# Shaping a nanobody against a helical bacterial protein

The surface this nanobody covers is a helical face of UPF0358 protein SAMEA4384403_01712, from Mammaliicoccus. It mixes charged and polar side chains with a few hydrophobic ones. The structures and binding outcomes described here are computational estimates, and none has been measured.

Target sequence: MHYDAEICQKAYDQLYNDSEKILQLIKVQMDNLTMPQCPLYEEVLDTQMFGLQKEVDFAVQIGLVDREKGQTLMASLEKELSKLHDAFTNA

Starting nanobody: QVQLQESGGGLVQAGGSLRLSCAASGRTLNVYYMGWFRQAPGKEREFVAAIAWRVHRTYDADSVKGRFAISRDNAKNTVYLQMNSLKPEDTAVYYCAARDGFRIDWDEDAYAYWGQGTQVTVSS

Backbone model:
């Protein structure tokens, strides 16, 4: 199945925008490391990441987004989330 | 980074039950879901079940649906596999596995961390 390049770019841009919203949540938590580890906010972040992963998987499966581009987008967020977890462990 | 230790394996009669445990240690905040795989002699390792660590999601292989139940105790960093109505075909080494990513997956290649395995033997 072939898609016009414009719709493919629009799909990726939407995934990128969604990833940026999650990145903002991570940065907010990073700026507030004095808060104790709260299962509620960890569950919210995990839920957002699982949701974005499902969106990415869908887009890749139907051919709107390259597998490598989807993997790179998720890996970038996972790296930032790992930095947050390290900060909590070392705080 | 993450160490996994299985326990609870052993010899059990067909129709019996057994509960496996898998304790995680190390950088466990980066574990997003855990699963169980099994390998019978001469066969490929196969997916059994998986559970998301902090959200309410579980997955079971068709071959164990209704008989096995995966659960977790986050306070103990431990995942359990309750195995009921055991059959000789369930005889295998059972491996605990963990993934530091968010894709729920049946493929062992998706799992970054592995335990050493625990033997389950189901006799006739």
């Amino acid at each position: 199945m072939h898609y016009d390049a414009e719709i493919c770019q629009k799909a990726y841009d939407q995934l990128y925008n969604d990833s940026e919203k999650i990145l903002q949540l991570i940065k907010v938590q990073m700026d507030n490391l004095t808060m104790p580890q709260c299962p509620l906010y960890e569950e919210v972040l995990d839920t957002q990441m699982f949701g974005l992963q499902k969106e990415v998987d869908f887009a890749v499966q139907i051919g709107l987004v390259d597998r490598e581009k989807g993997q790179t987008l998720m890996a970038s967020l996972e790296k930032e989330l790992s930095k947050l977890h390290d900060a909590f462990t070392n705080a | 980074q993450v160490q996994l230790q299985e326990s609870g394996g052993g010899l059990v009669q067909a129709g019996g039950s057994l509960r496996l445990s898998c304790a995680a240690s190390g950088r466990t905040l980066n574990v997003y879901y855990m699963g169980w795989f099994r390998q019978a002699p001469g066969k490929e390792r196969e997916f059994v079940a998986a559970i998301a660590w902090r959200v309410h999601r579980t997955y079971d292989a068709d071959s164990v649906k209704g008989r096995f139940a995966i659960s977790r105790d986050n306070a103990k960093n431990t995942v359990y596999l309750q195995m009921n109505s055991l059959k000789p075909e369930d005889t295998a080494v059972y491996y605990c596995a963990a993934r530091d990513g968010f894709r729920i997956d049946w493929d062992e290649d998706a799992y970054a961390y592995w335990g050493q395995g625990t033997q389950v033997t189901v006799s006739s």

Numbering runs sequentially along each chain, without an antibody scheme. At the start, the nanobody's CDR1 loop lies by the target's Ser82, His85 and Asp86. CDR2 covers the target's Asp46 and Phe50, and CDR3 puts its Phe102 among the target's Asp46, Met49, Phe50, Gln53, Glu78 and Leu81. Each candidate makes replacements in the nanobody and is compared with the best design so far.

## Candidate 1

Glycine in place of Leu29 (CDR1), with serine in place of Arg103 (CDR3), is predicted to be very damaging. Leu29 packs against the target's His85 and makes a backbone hydrogen bond to it, whereas glycine hardly reaches it. The neighbouring Asn30 also loses its bond to His85. Serine keeps arginine's contact with the target's Gln53 but gives up Asp57.

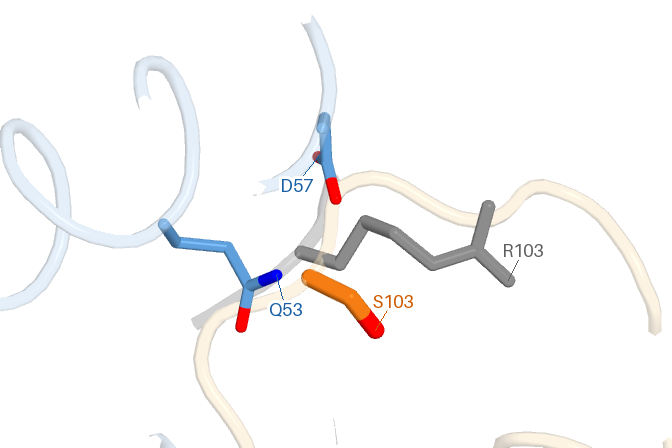
Serine in place of Arg103 near the target's Gln53 and Asp57, with the old side chain gray, the new one orange and target residues blue. Here and below, any dashes link polar atoms that lie close in one sampled model; the discussion ignores those that don't recur across predictions.

## Candidate 2

Glycine in place of Leu29, arginine in place of Val55 (CDR2) and glutamate in place of Ile104 (CDR3) score far below the starting design. Val55 rests on the target's Asp46, Thr47 and Phe50, while Ile104 only grazes Phe50. The candidate has no reliable modelled placement, so the cause is unclear.

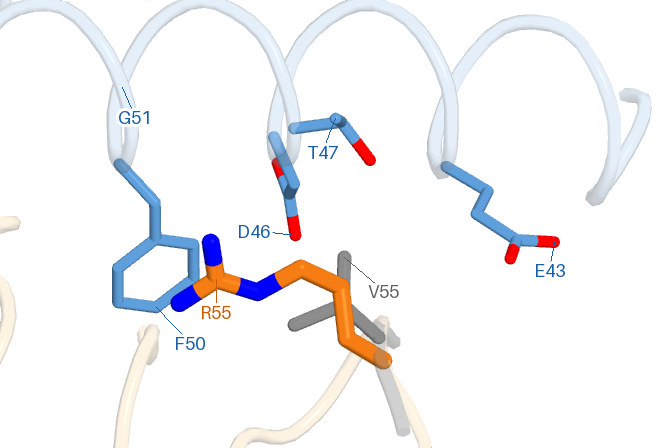
Arginine in place of Val55, overlaid on the earlier pose near the target's Asp46, Thr47 and Phe50.

## Candidate 3

Glycines in place of Leu29 and Asn30, with serine in place of Arg103, are predicted to be advantageous. Asn30's hydrogen bonds to the target's Ser82 and His85 disappear. However, Gly29 bonds through its backbone to the target's Asp86, Ser103 does likewise to Gln53, and the nanobody's Tyr32 gains bonds to the backbone of Glu78 and Ser82.

Only Gly30 separates this from candidate 1, suggesting that its flexibility lets the altered loop settle differently. All three replacements carry forward.

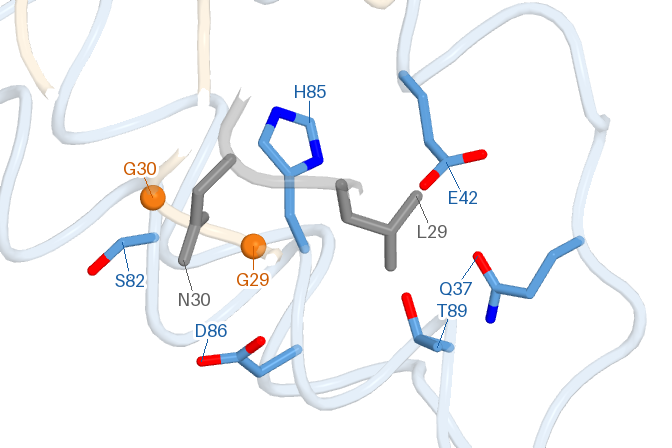
Glycines in place of Leu29 and Asn30 near the target's Ser82, His85 and Asp86.

## Candidate 4

With arginine in place of Tyr32 and asparagine in place of Val55, the design scores far below the best design so far. No dependable pose emerges. Arginine probably struggles to mimic a tyrosine that both packs on the target's Glu78 and Leu81 and bonds to its backbone, though putting polar asparagine against the target's Phe50 could also contribute.

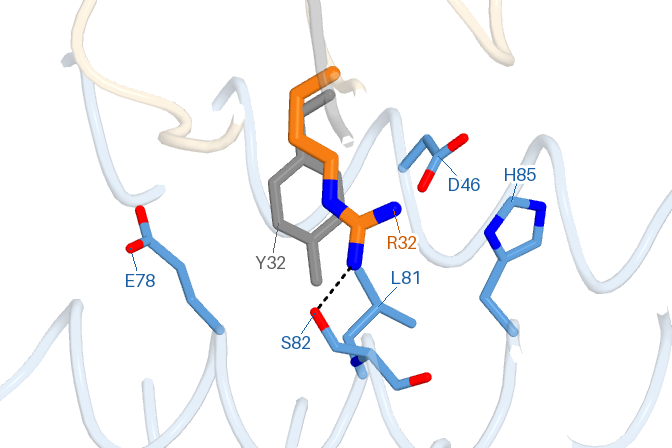
Arginine in place of Tyr32 near the target's Glu78, Leu81 and Ser82.

## Candidate 5

Serine in place of Thr28 and lysine in place of Arg54 are predicted to be severely damaging, leaving the binding position uncertain. Thr28 only brushes the target's Asp86, but Arg54 forms a salt bridge with Asp46 and packs on His85. Lysine keeps the charge and loses arginine's flat, hydrogen-bonding tip, making it the likelier suspect.

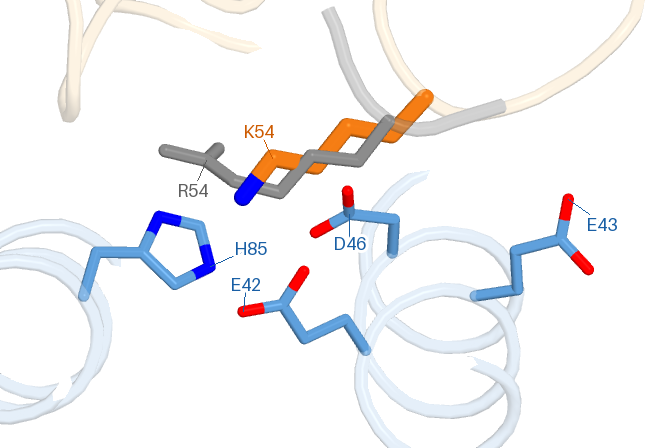
Lysine in place of Arg54 near the target's Asp46 and His85.

## Candidate 6

Arginine in place of Val55, on its own, scores far below the best design so far. Valine offers compact hydrophobic contact with the target's Asp46 and Phe50. A long, charged side chain seems poorly accommodated in this background, though the modelled complex is too uncertain to show why.

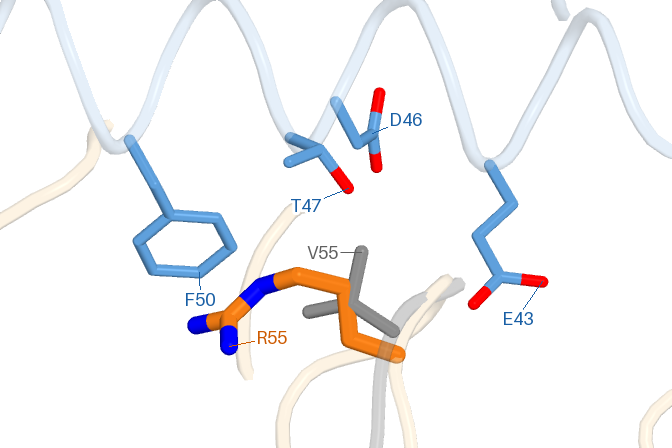
Arginine in place of Val55, overlaid on the earlier pose beside the target's Asp46 and Phe50.

## Candidate 7

Phenylalanine in place of Val55 and tryptophan in place of Arg57 are predicted to be highly damaging. Both original residues touch the target's Phe50. Aromatic rings can pack well together, but these may crowd the site, and there is no trustworthy pose to check.

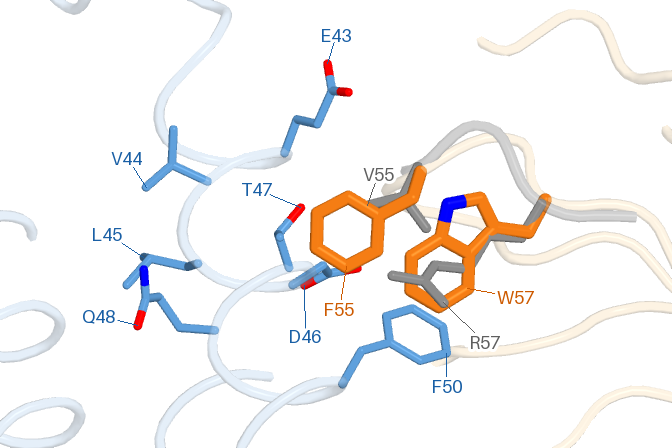
Phenylalanine in place of Val55 and tryptophan in place of Arg57, overlaid on the earlier pose near the target's Asp46, Thr47 and Phe50.

## Candidate 8

Asparagine in place of Tyr33, paired with lysine in place of Arg54, scores far below the best design so far and yields no convincing complex. The pair removes a ring lying against the target's Phe50 and again alters the partner of its Asp46. Either could be responsible.

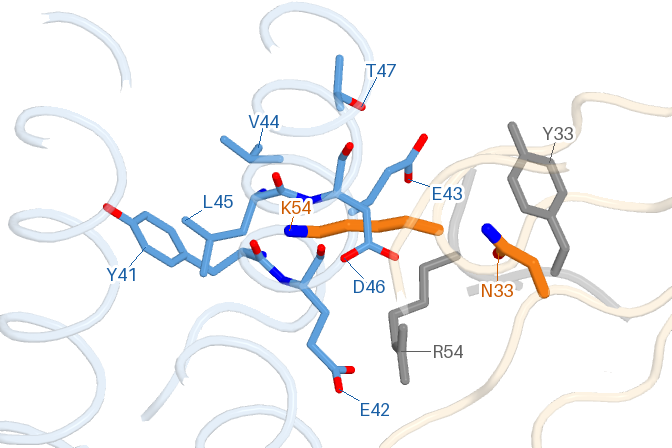
Asparagine in place of Tyr33 and lysine in place of Arg54, overlaid on the earlier pose near the target's Glu42, Glu43 and Asp46.

## Candidate 9

Arginine in place of Val55 and glutamate in place of Ile104 are predicted to be advantageous. Arg55 stretches across the target's Asp46, Thr47 and Phe50. Where isoleucine has no steady contact, Glu104 packs on Phe50 and forms a salt bridge with the target's Lys54. The nanobody's Tyr33 and Ala52 stop packing on Phe50.

Glu104 is the only difference from candidate 6, so its charge pairing plausibly drives the recovery. Context matters, since candidate 2 contains the same pair without Gly30 and Ser103. Both replacements carry forward.

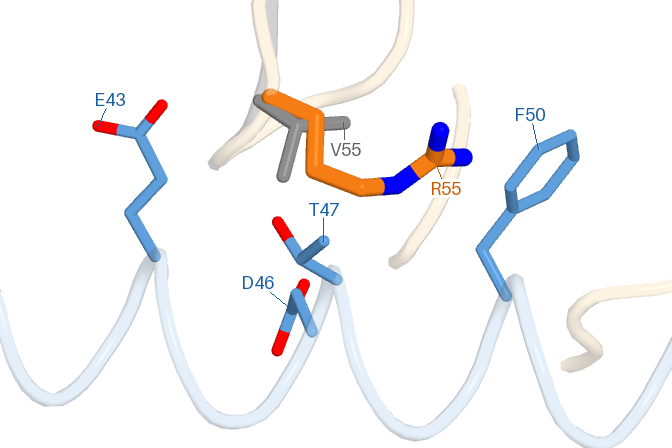
Arginine in place of Val55 beside the target's Asp46, Thr47 and Phe50.

## Candidate 10

Lysines in place of Arg27 and Arg54, with valine in place of Arg55, score far below the best design so far. Arg27 and Arg54 form salt bridges with the target's Asp86 and Asp46, respectively, and Arg55 reaches Phe50. The new placement is unreliable, as with each earlier lysine at nanobody position 54, although that replacement never appears alone.

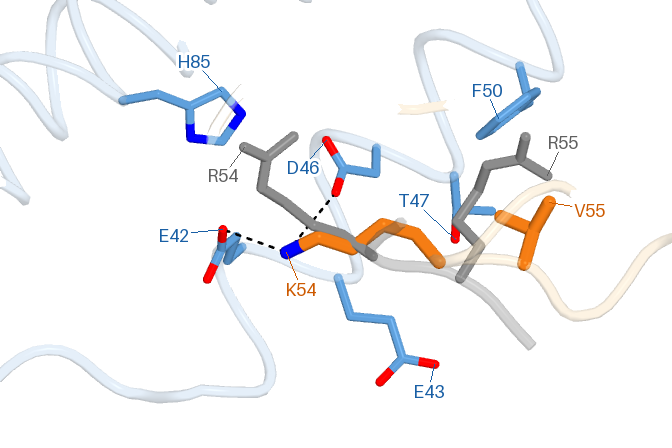
Lysine in place of Arg54 and valine in place of Arg55 near the target's Asp46, Phe50 and His85.

## Candidate 11

Aspartate in place of His56, arginine in place of Asp100 and asparagine in place of Ser103 are predicted to be damaging. Position 56 still skims the target's Glu43, and position 100 loses its faint contact with Glu78. Asn103 touches the target's Gln53 without serine's backbone hydrogen bond, and Phe102 loses its own to Glu78. A less securely held CDR3 may explain the drop.

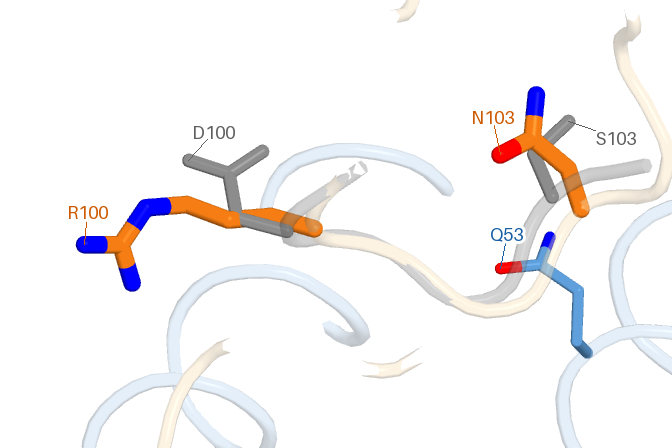
Asparagine in place of Ser103 and arginine in place of Asp100, shown with the target's Gln53.

## Candidate 12

Serine in place of Tyr33 and tyrosine in place of Arg55 score far below the best design so far, with no well-defined pose. Tyr33 now has little contact with the target's Phe50, but may support the nanobody's loops. Alternatively, a rigid ring at 55 may fit poorly over the target's Asp46, Thr47 and Phe50.

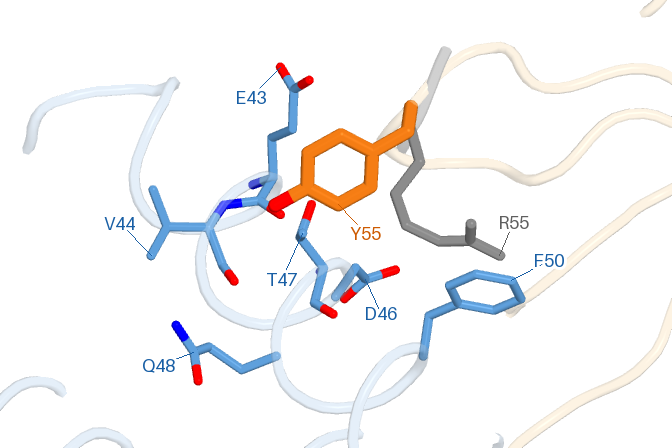
Tyrosine in place of Arg55, overlaid on the earlier pose near the target's Asp46, Thr47 and Phe50.

## Candidate 13

Proline in place of Gly29, serine in place of Arg57 and threonine in place of Ser103 are predicted to be very damaging. Proline, which has no backbone NH, packs on the target's His85 and loses the bond to Asp86. Thr103 scarcely meets the target's Gln53, Ser57 has no steady contact, and Tyr32 loses its bonds to the target's backbone. A new bond from the nanobody's His56 to Glu43 apparently cannot compensate.

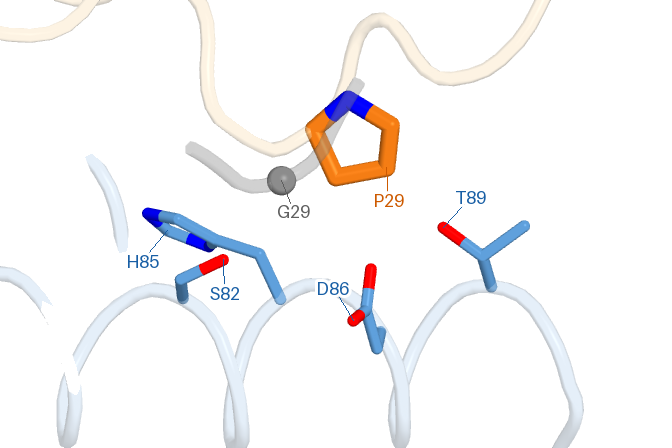
Proline in place of Gly29 near the target's His85 and Asp86.

## Candidate 14

Leucine in place of Asp100 and arginine in place of Gly101 are predicted to be tolerated, scoring about level. Both original residues only graze the target's Glu78, as does leucine. Arg101 gains a salt bridge to Glu78 and a hydrogen bond to the backbone of the target's Gln71. These contacts bring no net gain, and neither replacement is kept.

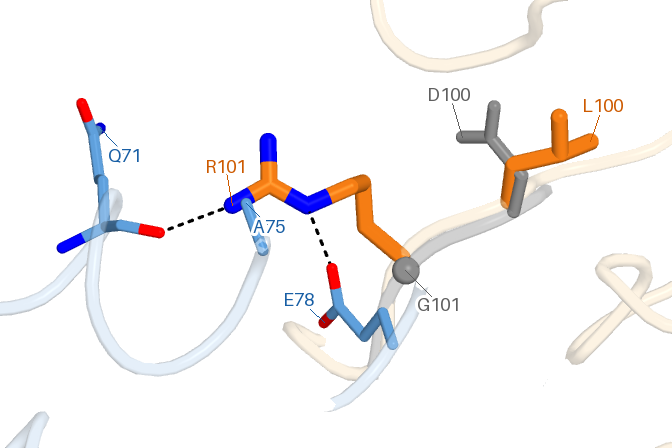
Leucine in place of Asp100 and arginine in place of Gly101 near the target's Gln71, Ala75 and Glu78.

## Candidate 15

Lysine in place of Arg99, in CDR3, scores above the best design so far and carries forward. Neither side chain steadily touches the target, and the nanobody's Arg27 even loses its salt bridge to Asp86. The contacts do not explain the gain, which may come from a change in loop shape.

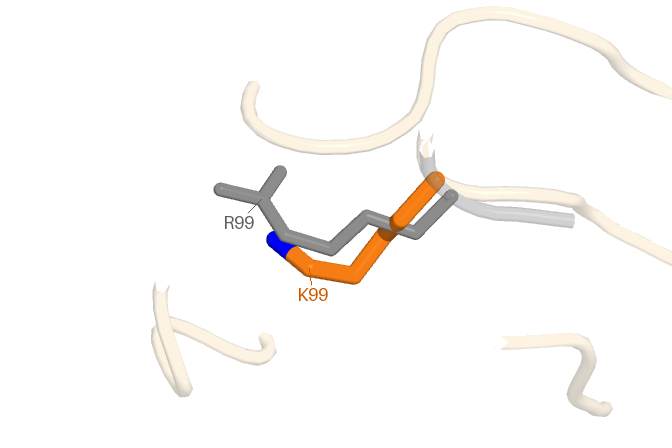
Lysine in place of Arg99, with no target residue close enough to draw.

## Candidate 16

Leucine in place of Arg55 is predicted to be tolerated, with essentially no change, so arginine stays. Leucine covers the same target residues, Asp46, Thr47 and Phe50, although the nanobody's Phe102 and Glu104 stop packing on Phe50. With Glu104 present, position 55 seems to contribute more through packing than charge.

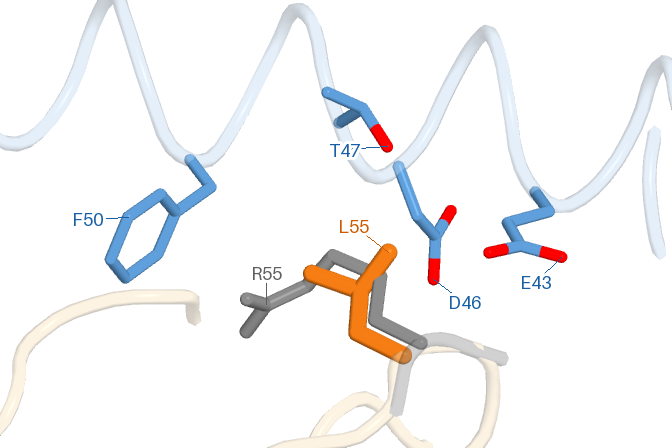
Leucine in place of Arg55 beside the target's Asp46, Thr47 and Phe50.

## Candidate 17

Leucine in place of Phe102 is predicted to be severely damaging. It keeps contact with the target's Met49, Gln53 and Glu78 but loses Asp46, Phe50 and Leu81. Hydrogen bonds from Tyr32 to the target's Ser82 and from Ser103 to Gln53 also go, although Arg27 regains its salt bridge. Leucine appears too small to fill the space the ring occupies.

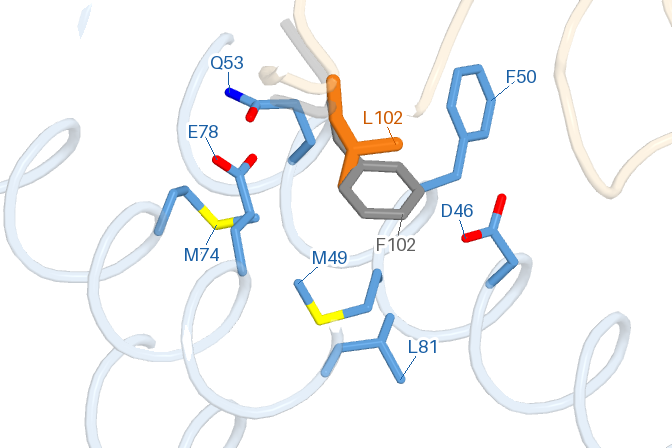
Leucine in place of Phe102 among the target's Asp46, Met49, Phe50, Gln53, Glu78 and Leu81.

## Candidate 18

Alanine in place of Gly101 scores far below the best design so far. Both barely reach the target's Glu78, yet Tyr32 loses its bond to the target's Ser82 and Ser103 its bond to Gln53. Size alone is an unlikely cause, given candidate 14's arginine. Perhaps any side chain here disturbs the loop, and arginine offsets that with new contacts.

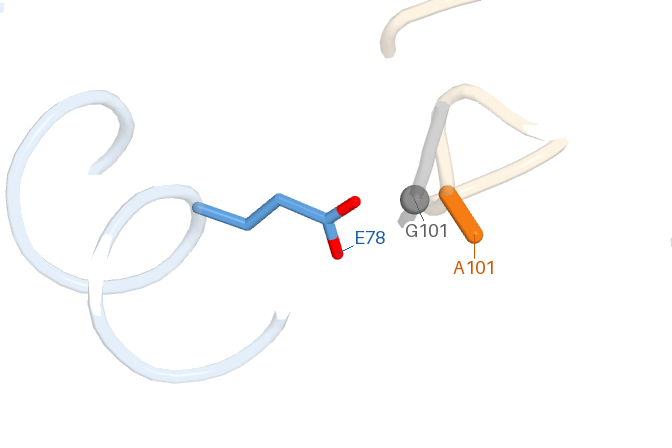
Alanine in place of Gly101 beside the target's Glu78.

## Candidate 19

Glutamine in place of Gly29 and arginine in place of Tyr33 are predicted to be highly damaging, and no credible placement results. Glutamine may disturb the backbone bond to the target's Asp86, while arginine removes a ring at the edge of its Phe50. Their effects cannot be separated.

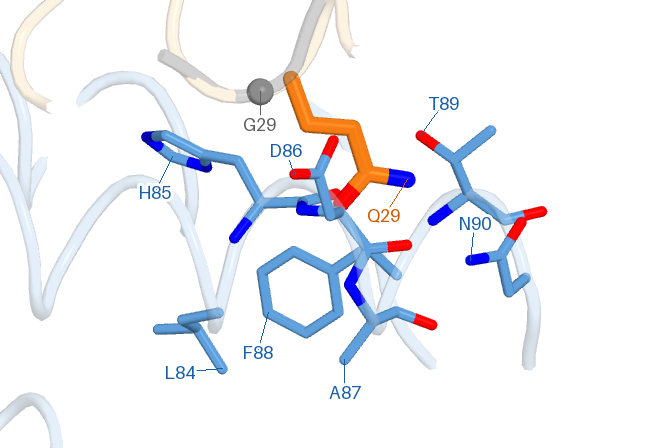
Glutamine in place of Gly29, overlaid on the earlier pose near the target's His85, Asp86 and Thr89.

## The resulting design

Candidate 15 is the best overall. It carries Gly29, Gly30, Arg55, Lys99, Ser103 and Glu104, scores far above the starting nanobody and has a confidently predicted interface.

Final sequence: QVQLQESGGGLVQAGGSLRLSCAASGRTGGVYYMGWFRQAPGKEREFVAAIAWRRHRTYDADSVKGRFAISRDNAKNTVYLQMNSLKPEDTAVYYCAAKDGFSEDWDEDAYAYWGQGTQVTVSS

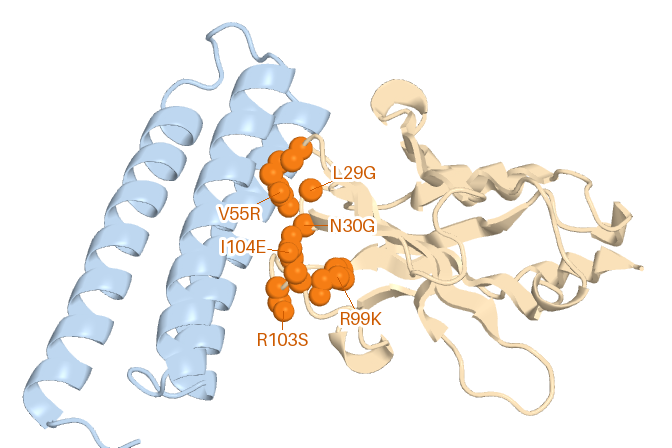
The final complex, with the target pale blue, the nanobody pale orange and side chains that differ from the start as orange spheres.

## What this target wants

The predictions favor an aromatic ring at nanobody position 102, filling the space around the target's Met49, Phe50 and Leu81. They also favor Tyr32, which packs on the target's Glu78 and Leu81 and bonds to its backbone. The preferred charge pairs are Arg54 with the target's Asp46 and Glu104 with the target's Lys54. Alongside Glu104, either arginine or leucine at 55 can cover the target's Thr47 and Phe50.

Small residues are favored as a set: Gly29 and Gly30 near the target's Asp86, and Ser103 against its Gln53, with the bonding done by backbone atoms. Lys99 is preferred for reasons the contacts leave open.

The clearest replacements to avoid are leucine at 102, alanine at 101, and arginine at 55 without Glu104. Lysine at 54, aromatic rings at 55 and replacements of Tyr32 or Tyr33 also score poorly, though only ever alongside other changes. An extra salt bridge is no guarantee of a predicted gain, especially when the central packing or backbone hydrogen bonds are lost.